# Mutating a minibinder against a Pseudomonas curlin subunit

The target was a putative curlin minor subunit from Pseudomonas, possibly one domain of it.

Target sequence: MNTACLLRIVTLLALGLGSGAPQAADLMDNYDLAAGNADLANPQGAPLDRQALVRQLGDANVALLMQNGQSLLGQIVQNGSDQEAYILQEGADNLASISQQGVGNQAYISQSGSYNQAEIAQVGAYNSASIVQSGSGLDSSITQHGNGLSVQVIQH

Starting binder sequence: MDSVEVKLRYLDPDEVAGQEIEGDSADIYELGPSIPLKLDPDEPFAFRERDRDGEVIQEVRFSRN

This is the structural model for those sequences.
Amino acid sequence: MNTACLLRIVTLLALGLGSGAPQAADLMDNYDLAAGNADLANPQGAPLDRQALVRQLGDANVALLMQNGQSLLGQIVQNGSDQEAYILQEGADNLASISQQGVGNQAYISQSGSYNQAEIAQVGAYNSASIVQSGSGLDSSITQHGNGLSVQVIQH
Amino acid sequence: MDSVEVKLRYLDPDEVAGQEIEGDSADIYELGPSIPLKLDPDEPFAFRERDRDGEVIQEVRFSRN
Repeated sequence: MNTACLLRIVTLLALGLGSGAPQAADLMDNYDLAAGNADLANPQGAPLDRQALVRQLGDANVALLMQNGQSLLGQIVQNGSDQEAYILQEGADNLASISQQGVGNQAYISQSGSYNQAEIAQVGAYNSASIVQSGSGLDSSITQHGNGLSVQVIQH
Repeated sequence: MDSVEVKLRYLDPDEVAGQEIEGDSADIYELGPSIPLKLDPDEPFAFRERDRDGEVIQEVRFSRN
């Protein structure tokens, strides 16, 4: 009996302005097959400082990570089912991290500018969180533990 | 059992001109270094800070779905 049918739906869109940097998908579960560390995650010569990590365990989890700029780090870790995580980073020196455990959780991070840091952690069911940062040096985090909790943070 | 926590960047008090709070939790804003806002999961909450030009610089909205 296969009790751990790991179906992963991963959509990774790392769009580099004027570069071919969408090779960040090679950083996911197959890092040794890419001959790889972060320095080798970009064999096409795109900037080495855009890093995307997506790790999914469970069923029907959706992750979308888009990076446009320099010195960007995005991380999505999902454990469970029917969860959605979206990271959009534009600019420079931004860090975004989403961690979800459970069922039906939704998380969204949008960063525009420089030196921004955003973190979302959700444990439970049908929680919703978003962080929108438009500026420089902005820092926030959301931690949700429960069911049906909805938080939105907007910073300029 | 249920918990929701929001941590915001500390703002220089000289840059904050006003705060707007909706709901029954009028005392949840931060006054010092970054301190997590621990929200009551059973009460809706909204918080907004503005600069002297009236522009929103931080906003939090919380509800239970």

All structures and binding effects described here were predicted by computation, and none was measured.

## 1. Position 8

The mutation p.Leu8Lys gave a predicted loss against the starting binder, the first reference. It put a charge in place of a hydrophobic side chain in the binder's first strand. Neither design could be placed reliably on the target, so no contact explained the difference.

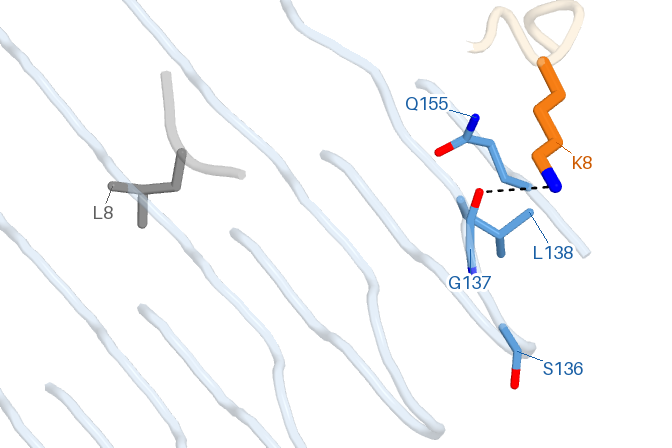
p.Leu8Lys near target Ser136, Gly137, Leu138 and Gln155, with the old binder overlaid on the new pose, the old side chain gray, the new one orange and target residues blue. Here and below, any dashes link polar atoms that lie close in one sampled model; the text counts only contacts that most of the models share.

## 2. Position 7

With p.Lys7Leu, the prediction was essentially unchanged, and the reference stayed. The new leucine made a backbone hydrogen bond with target Ser141, the kind that joins neighboring strands and needs no particular side chain.

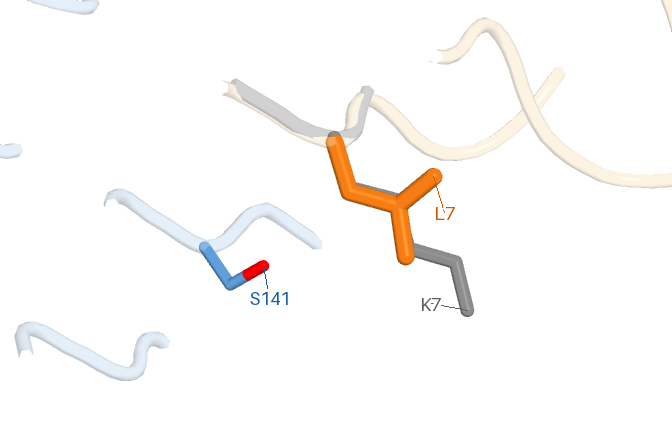
p.Lys7Leu beside target Ser141.

## 3. Positions 62 and 63

Combining p.Phe62Tyr and p.Ser63Glu produced a predicted gain and a new reference. The previously unplaced binder now docked by its fifth strand: Tyr62 lay against target Leu149 and Val151, while Glu63 paired backbones with target Ser150. An aromatic ring suits such hydrophobic neighbors, but phenylalanine has one too, and neither mutation could be credited alone.

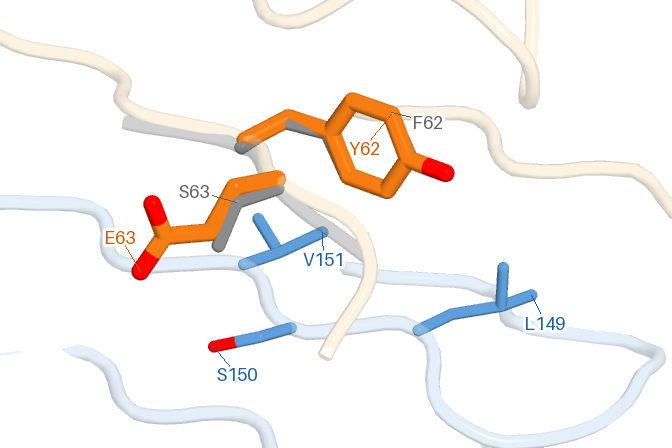
p.Phe62Tyr and p.Ser63Glu with target Leu149, Ser150 and Val151.

## 4. Positions 31 and 49

The variant carrying p.Leu31Pro and p.Glu49Gln showed a predicted gain and became the reference. Neither the loop position 31 nor the fourth-strand position 49 touched the target consistently, before or after. Binder Arg9, however, began to rest against target Leu138, suggesting an indirect effect on the binder's shape or seating.

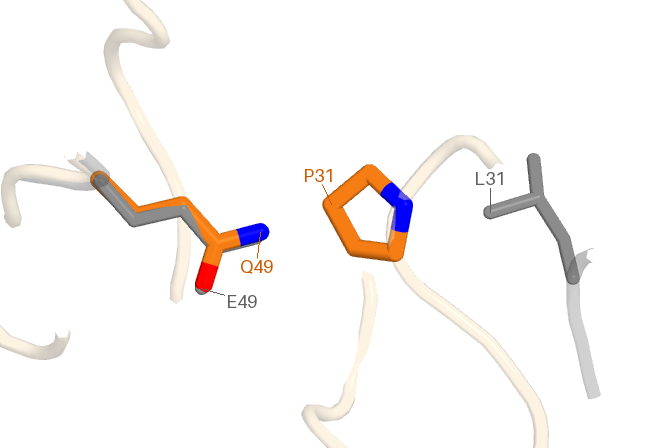
p.Leu31Pro and p.Glu49Gln, with the old binder overlaid on the new pose and no target residue close enough to draw.

## 5. Positions 7 and 9

A large predicted loss followed p.Lys7Glu with p.Arg9Ser. In the reference, Lys7 paired backbones with target Ser141, while Arg9 did so with target Asp139 and lay against both it and target Leu138. The variant had no dependable placement. Removing two positive charges near an aspartate may have contributed.

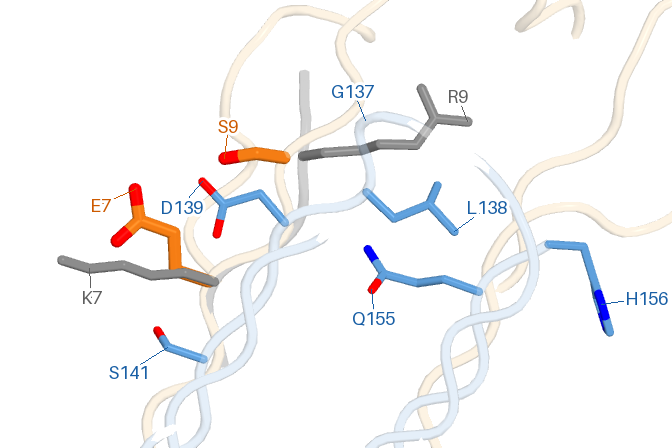
p.Arg9Ser and p.Lys7Glu near target Leu138, Asp139 and Ser141.

## 6. Positions 7 and 9

Pairing p.Lys7Arg with p.Arg9Ile also brought a large predicted loss. The first strand's bonds to target Ser141 and Asp139 could no longer be located with confidence. Because position 7 stayed positive, losing binder Arg9 was the likelier cause, though this was not isolated.

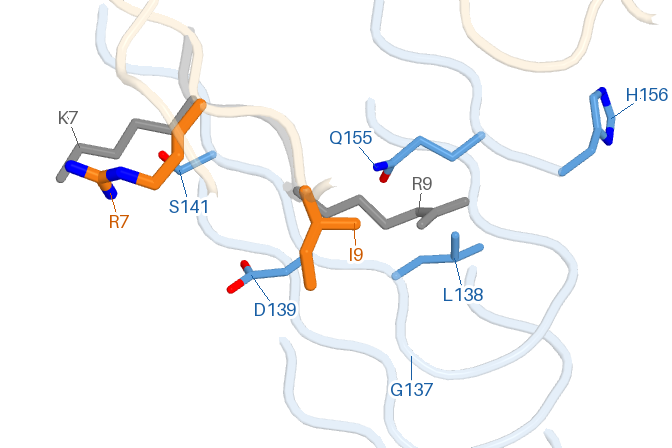
p.Arg9Ile and p.Lys7Arg near target Leu138, Asp139 and Ser141.

## 7. Position 64

On its own, p.Arg64Tyr caused a large predicted loss. Arg64, at the end of the binder's fifth strand, had hydrogen-bonded to the backbone of target Asn147; with tyrosine, the whole docking became uncertain. A rigid ring probably could not mimic arginine's long, flexible hydrogen-bond donor.

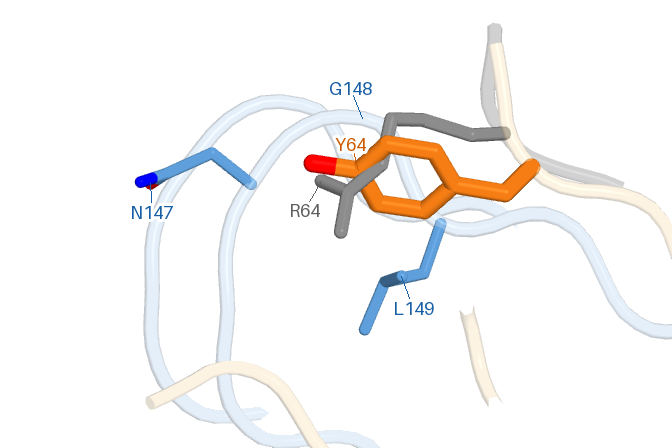
p.Arg64Tyr near target Asn147, Gly148 and Leu149.

## 8. Positions 8 and 10

Together, p.Leu8Ile and p.Tyr10Arg yielded a predicted gain, and both were carried forward. Ile8, like leucine, only grazed target Asp139, Ser140, Val153 and Gln155. Where Tyr10 had made no lasting contact, Arg10 leaned on target Leu138 and hydrogen-bonded to the backbone of target His156.

Binder Leu11 gained packing and a backbone bond with target Gly137, and binder Arg9 traded its contact with target Leu138 for a bond from its own backbone to target Gln155. These changes pointed toward Arg10, whose stem can pack while its tip donates hydrogen bonds, though isoleucine's preference for strands may also have helped.

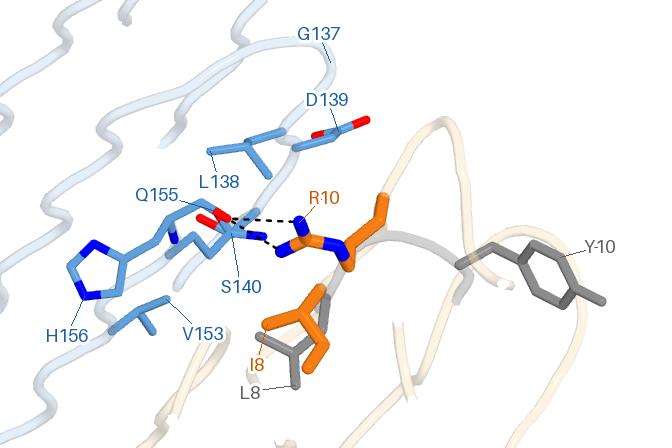
p.Leu8Ile and p.Tyr10Arg with target Gly137, Leu138, Asp139, Ser140, Val153, Gln155 and His156.

## 9. Positions 62 and 63

For p.Tyr62Met with p.Glu63Thr, the predicted loss was large. Met62 reached target Val151 but no longer target Leu149, while Thr63 kept the backbone bond with target Ser150. A slender chain may cover this patch less well than a ring, although losing the glutamate could also have mattered.

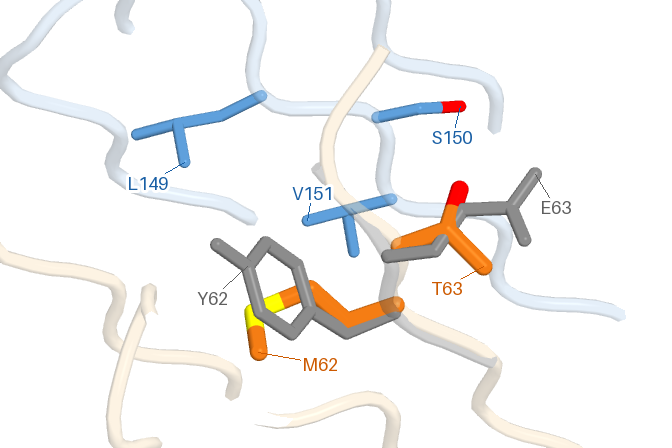
p.Tyr62Met and p.Glu63Thr with target Leu149, Ser150 and Val151.

## 10. Positions 6 and 9

Introducing p.Val6Ile and p.Arg9Trp led to a large predicted loss. Val6 had only brushed target Ser141, Ile142, Val151 and Val153, whereas Arg9 had engaged target Asp139 and Gln155. The variant could not be docked reliably, a third such result without binder Arg9, though crowding by Ile6 remained possible.

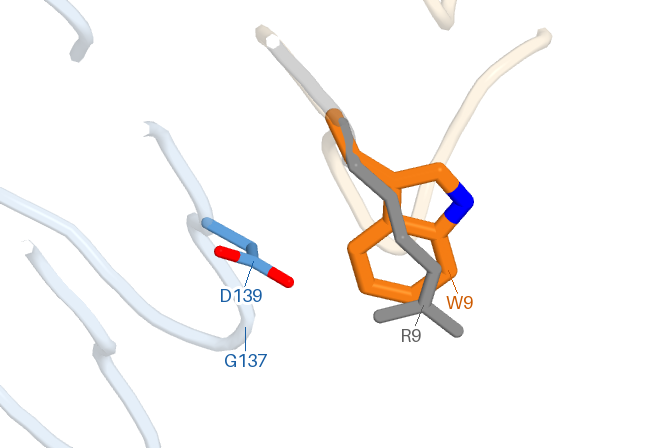
p.Arg9Trp near target Gly137 and Asp139.

## 11. Positions 10 and 58

The mutations p.Arg10His and p.Gln58His came with a large predicted loss. His58 preserved glutamine's hydrogen bond and packing with target Gln155. His10 still met target Leu138 but lost the bond to target His156, perhaps being too short. Binder Arg9 also lost its bond to target Gln155.

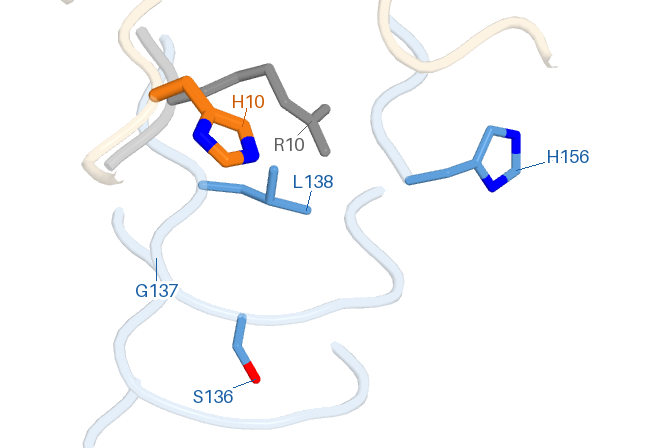
p.Arg10His with target Ser136, Gly137, Leu138 and His156.

## 12. Positions 56 and 60

A large predicted loss resulted from p.Val56Gln with p.Val60Leu. Val56, in a binder loop, had skimmed target His156, and Val60, in the fifth strand, had sat against target Val153. The variant's placement was unreliable. Leucine is larger and less strand-favoring than valine, a plausible but unproven cause.

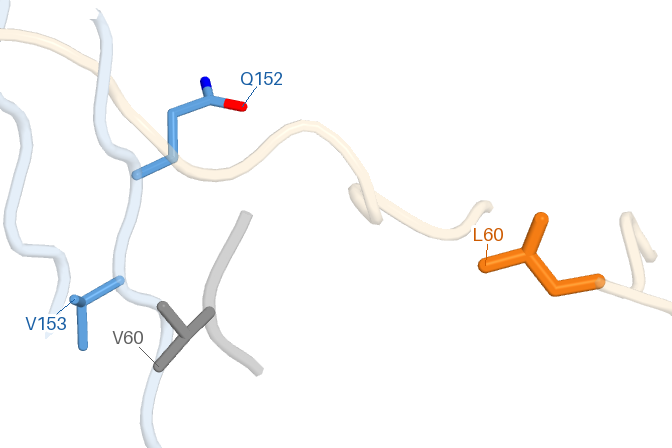
p.Val60Leu near target Gln152 and Val153, with the variant overlaid on the earlier design's pose.

## 13. Positions 57 and 65

Neither a clear predicted gain nor a loss came from p.Ile57Leu with p.Asn65Ser, and the reference was kept. Both positions retained their backbone bonds, 57 with target His156 and 65 with target Gly148. Ser65 replaced asparagine's packing against that glycine with another hydrogen bond. The main chain seemed to matter most here.

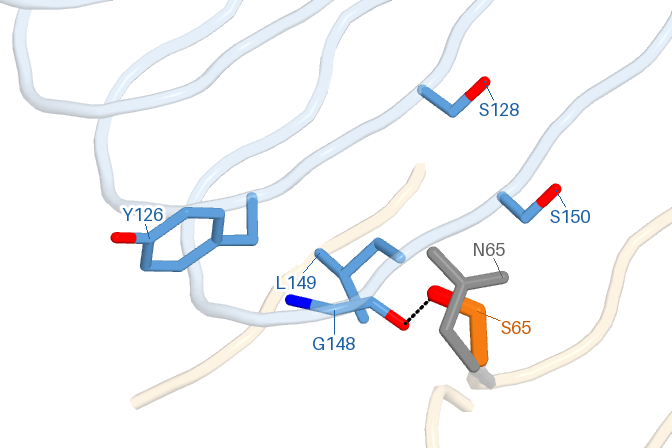
p.Asn65Ser with target Tyr126, Ser128, Gly148, Leu149 and Ser150.

## 14. Positions 46 and 58

The variant with p.Ala46Val and p.Gln58Asp took over as the reference, with a predicted gain. Position 46, in the binder's fourth strand, remained without regular target contact. Asp58 kept the hydrogen bond to target Gln155 but lost glutamine's packing. Contacts did not explain the gain; valine may have steadied the binder's sheet.

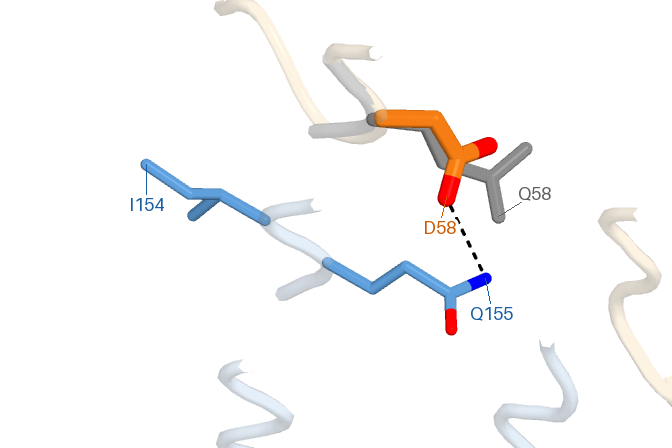
p.Gln58Asp with target Ile154 and Gln155.

## 15. Positions 2 and 63

With p.Asp2Gly and p.Glu63Ala came a large predicted loss. Asp2 had rested on target Gly146, whereas Gly2 only grazed it and target His145. Ala63 retained the backbone bond with target Ser150. New contacts, from binder Val4 to target Val151 and binder Asn65 to target Tyr126, did not compensate. Added flexibility or the missing acidic groups may have been responsible.

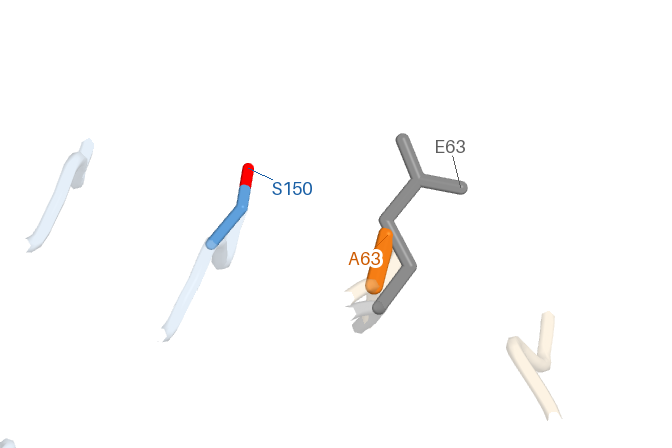
p.Glu63Ala beside target Ser150.

## 16. Position 39

The single mutation p.Leu39Pro gave a large predicted loss. Neither residue held a target contact, yet the binder shifted: its Arg9 lost the bond to target Gln155, and its Asn65 stopped packing against target Gly148. Proline lacks a backbone hydrogen-bond donor and probably distorted the binder's third strand.

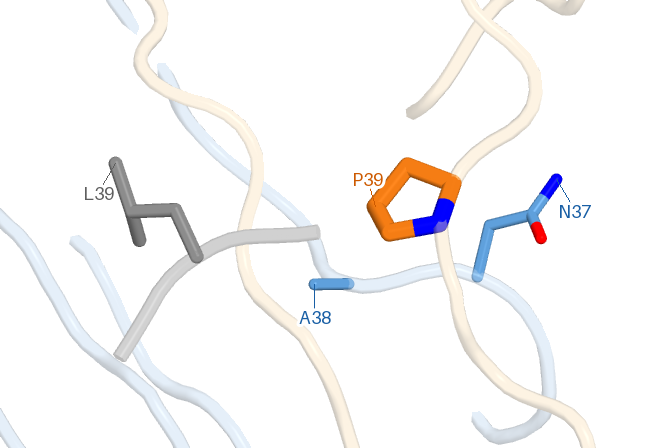
p.Leu39Pro near target Asn37 and Ala38, with the old binder overlaid on the new pose.

## 17. Positions 9 and 10

Applying p.Arg9Ala and p.Arg10Leu produced a large predicted loss. Ala9 kept backbone pairing and packing with target Asp139, but lost the salt bridge that Arg9 had by then formed with it, and the bond to target Gln155. Leu10 held neither target Leu138 nor His156, and binder Leu11 lost its bond with target Gly137. Hydrophobic side chains apparently could not replace the arginine pair.

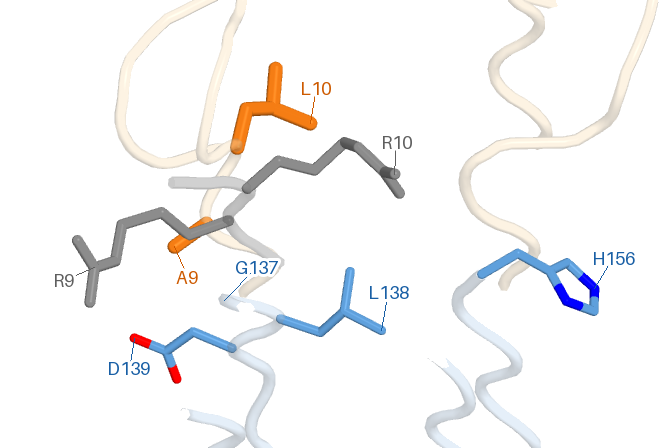
p.Arg9Ala and p.Arg10Leu with target Gly137, Leu138, Asp139 and His156.

## 18. Positions 10 and 11

The predicted loss from p.Arg10Glu with p.Leu11Tyr was large. Both positions let go of the target, giving up its Leu138, His156 and Gly137. Binder Arg9, though unchanged, lost its salt bridge with target Asp139 and its bond to target Gln155. Charge reversal, a bulkier loop residue, or both may have peeled this end away.

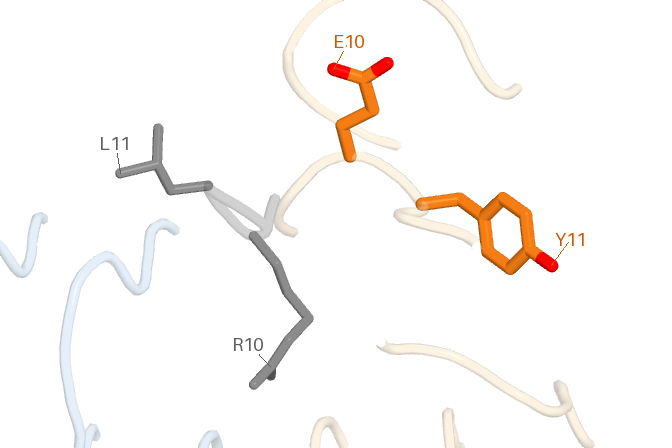
p.Arg10Glu and p.Leu11Tyr, with the old binder overlaid on the new pose and no target residue close enough to draw.

## 19. Position 33

A predicted gain accompanied p.Pro33Gly, which was kept. This binder loop position made no persistent target contact with either residue, so contacts offered no explanation. Glycine may have relieved strain in the loop.

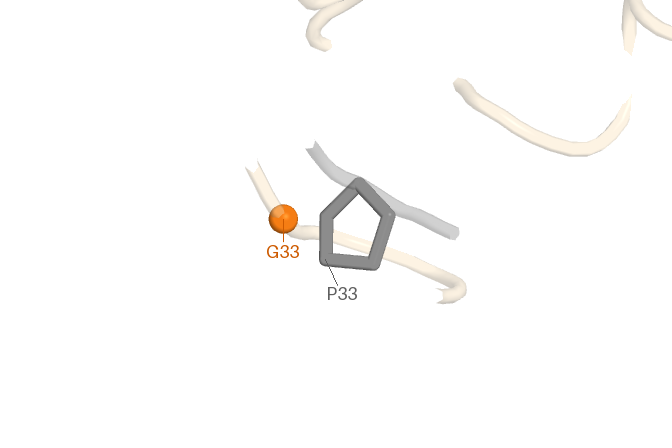
p.Pro33Gly, with no target residue close enough to draw.

## What the predictions favor

The last variant was the best overall, with a confidently modelled interface and a large predicted gain over the start. It carried p.Leu8Ile, p.Tyr10Arg, p.Leu31Pro, p.Pro33Gly, p.Ala46Val, p.Glu49Gln, p.Gln58Asp, p.Phe62Tyr and p.Ser63Glu.

Final binder sequence: MDSVEVKIRRLDPDEVAGQEIEGDSADIYEPGGSIPLKLDPDEPFVFRQRDRDGEVIDEVRYERN

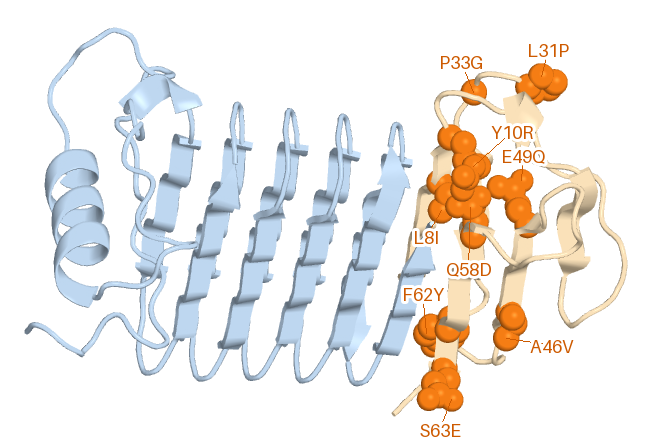
The final complex, with the target pale blue, the binder pale orange and side chains that differ from the start as orange spheres.

The predictions favored two binder strands pairing with two target strands. Binder positions 3, 5, 7, 9 and 11 made backbone bonds with target His145, Thr143, Ser141, Asp139 and Gly137. Binder positions 57, 59, 61, 63 and 65 did likewise with target His156, Ile154, Gln152, Ser150 and Gly148.

Among binder side chains, they favored arginine at 9 for target Asp139, at 10 for target Leu138 and His156, and at 64 for target Asn147. They also favored tyrosine at 62 over target Leu149 and Val151, valine at 60 against target Val153, isoleucine at 8 against target Ser140, and a hydrogen-bonding residue such as aspartate at 58 for target Gln155. Most of these preferences came from paired mutations and remained inferences.

The predictions argued against replacing those three arginines, giving up the binder's Tyr62 and Glu63, or putting proline in its third strand. Proline at binder position 31 appeared in a predicted gain, but that was in a loop.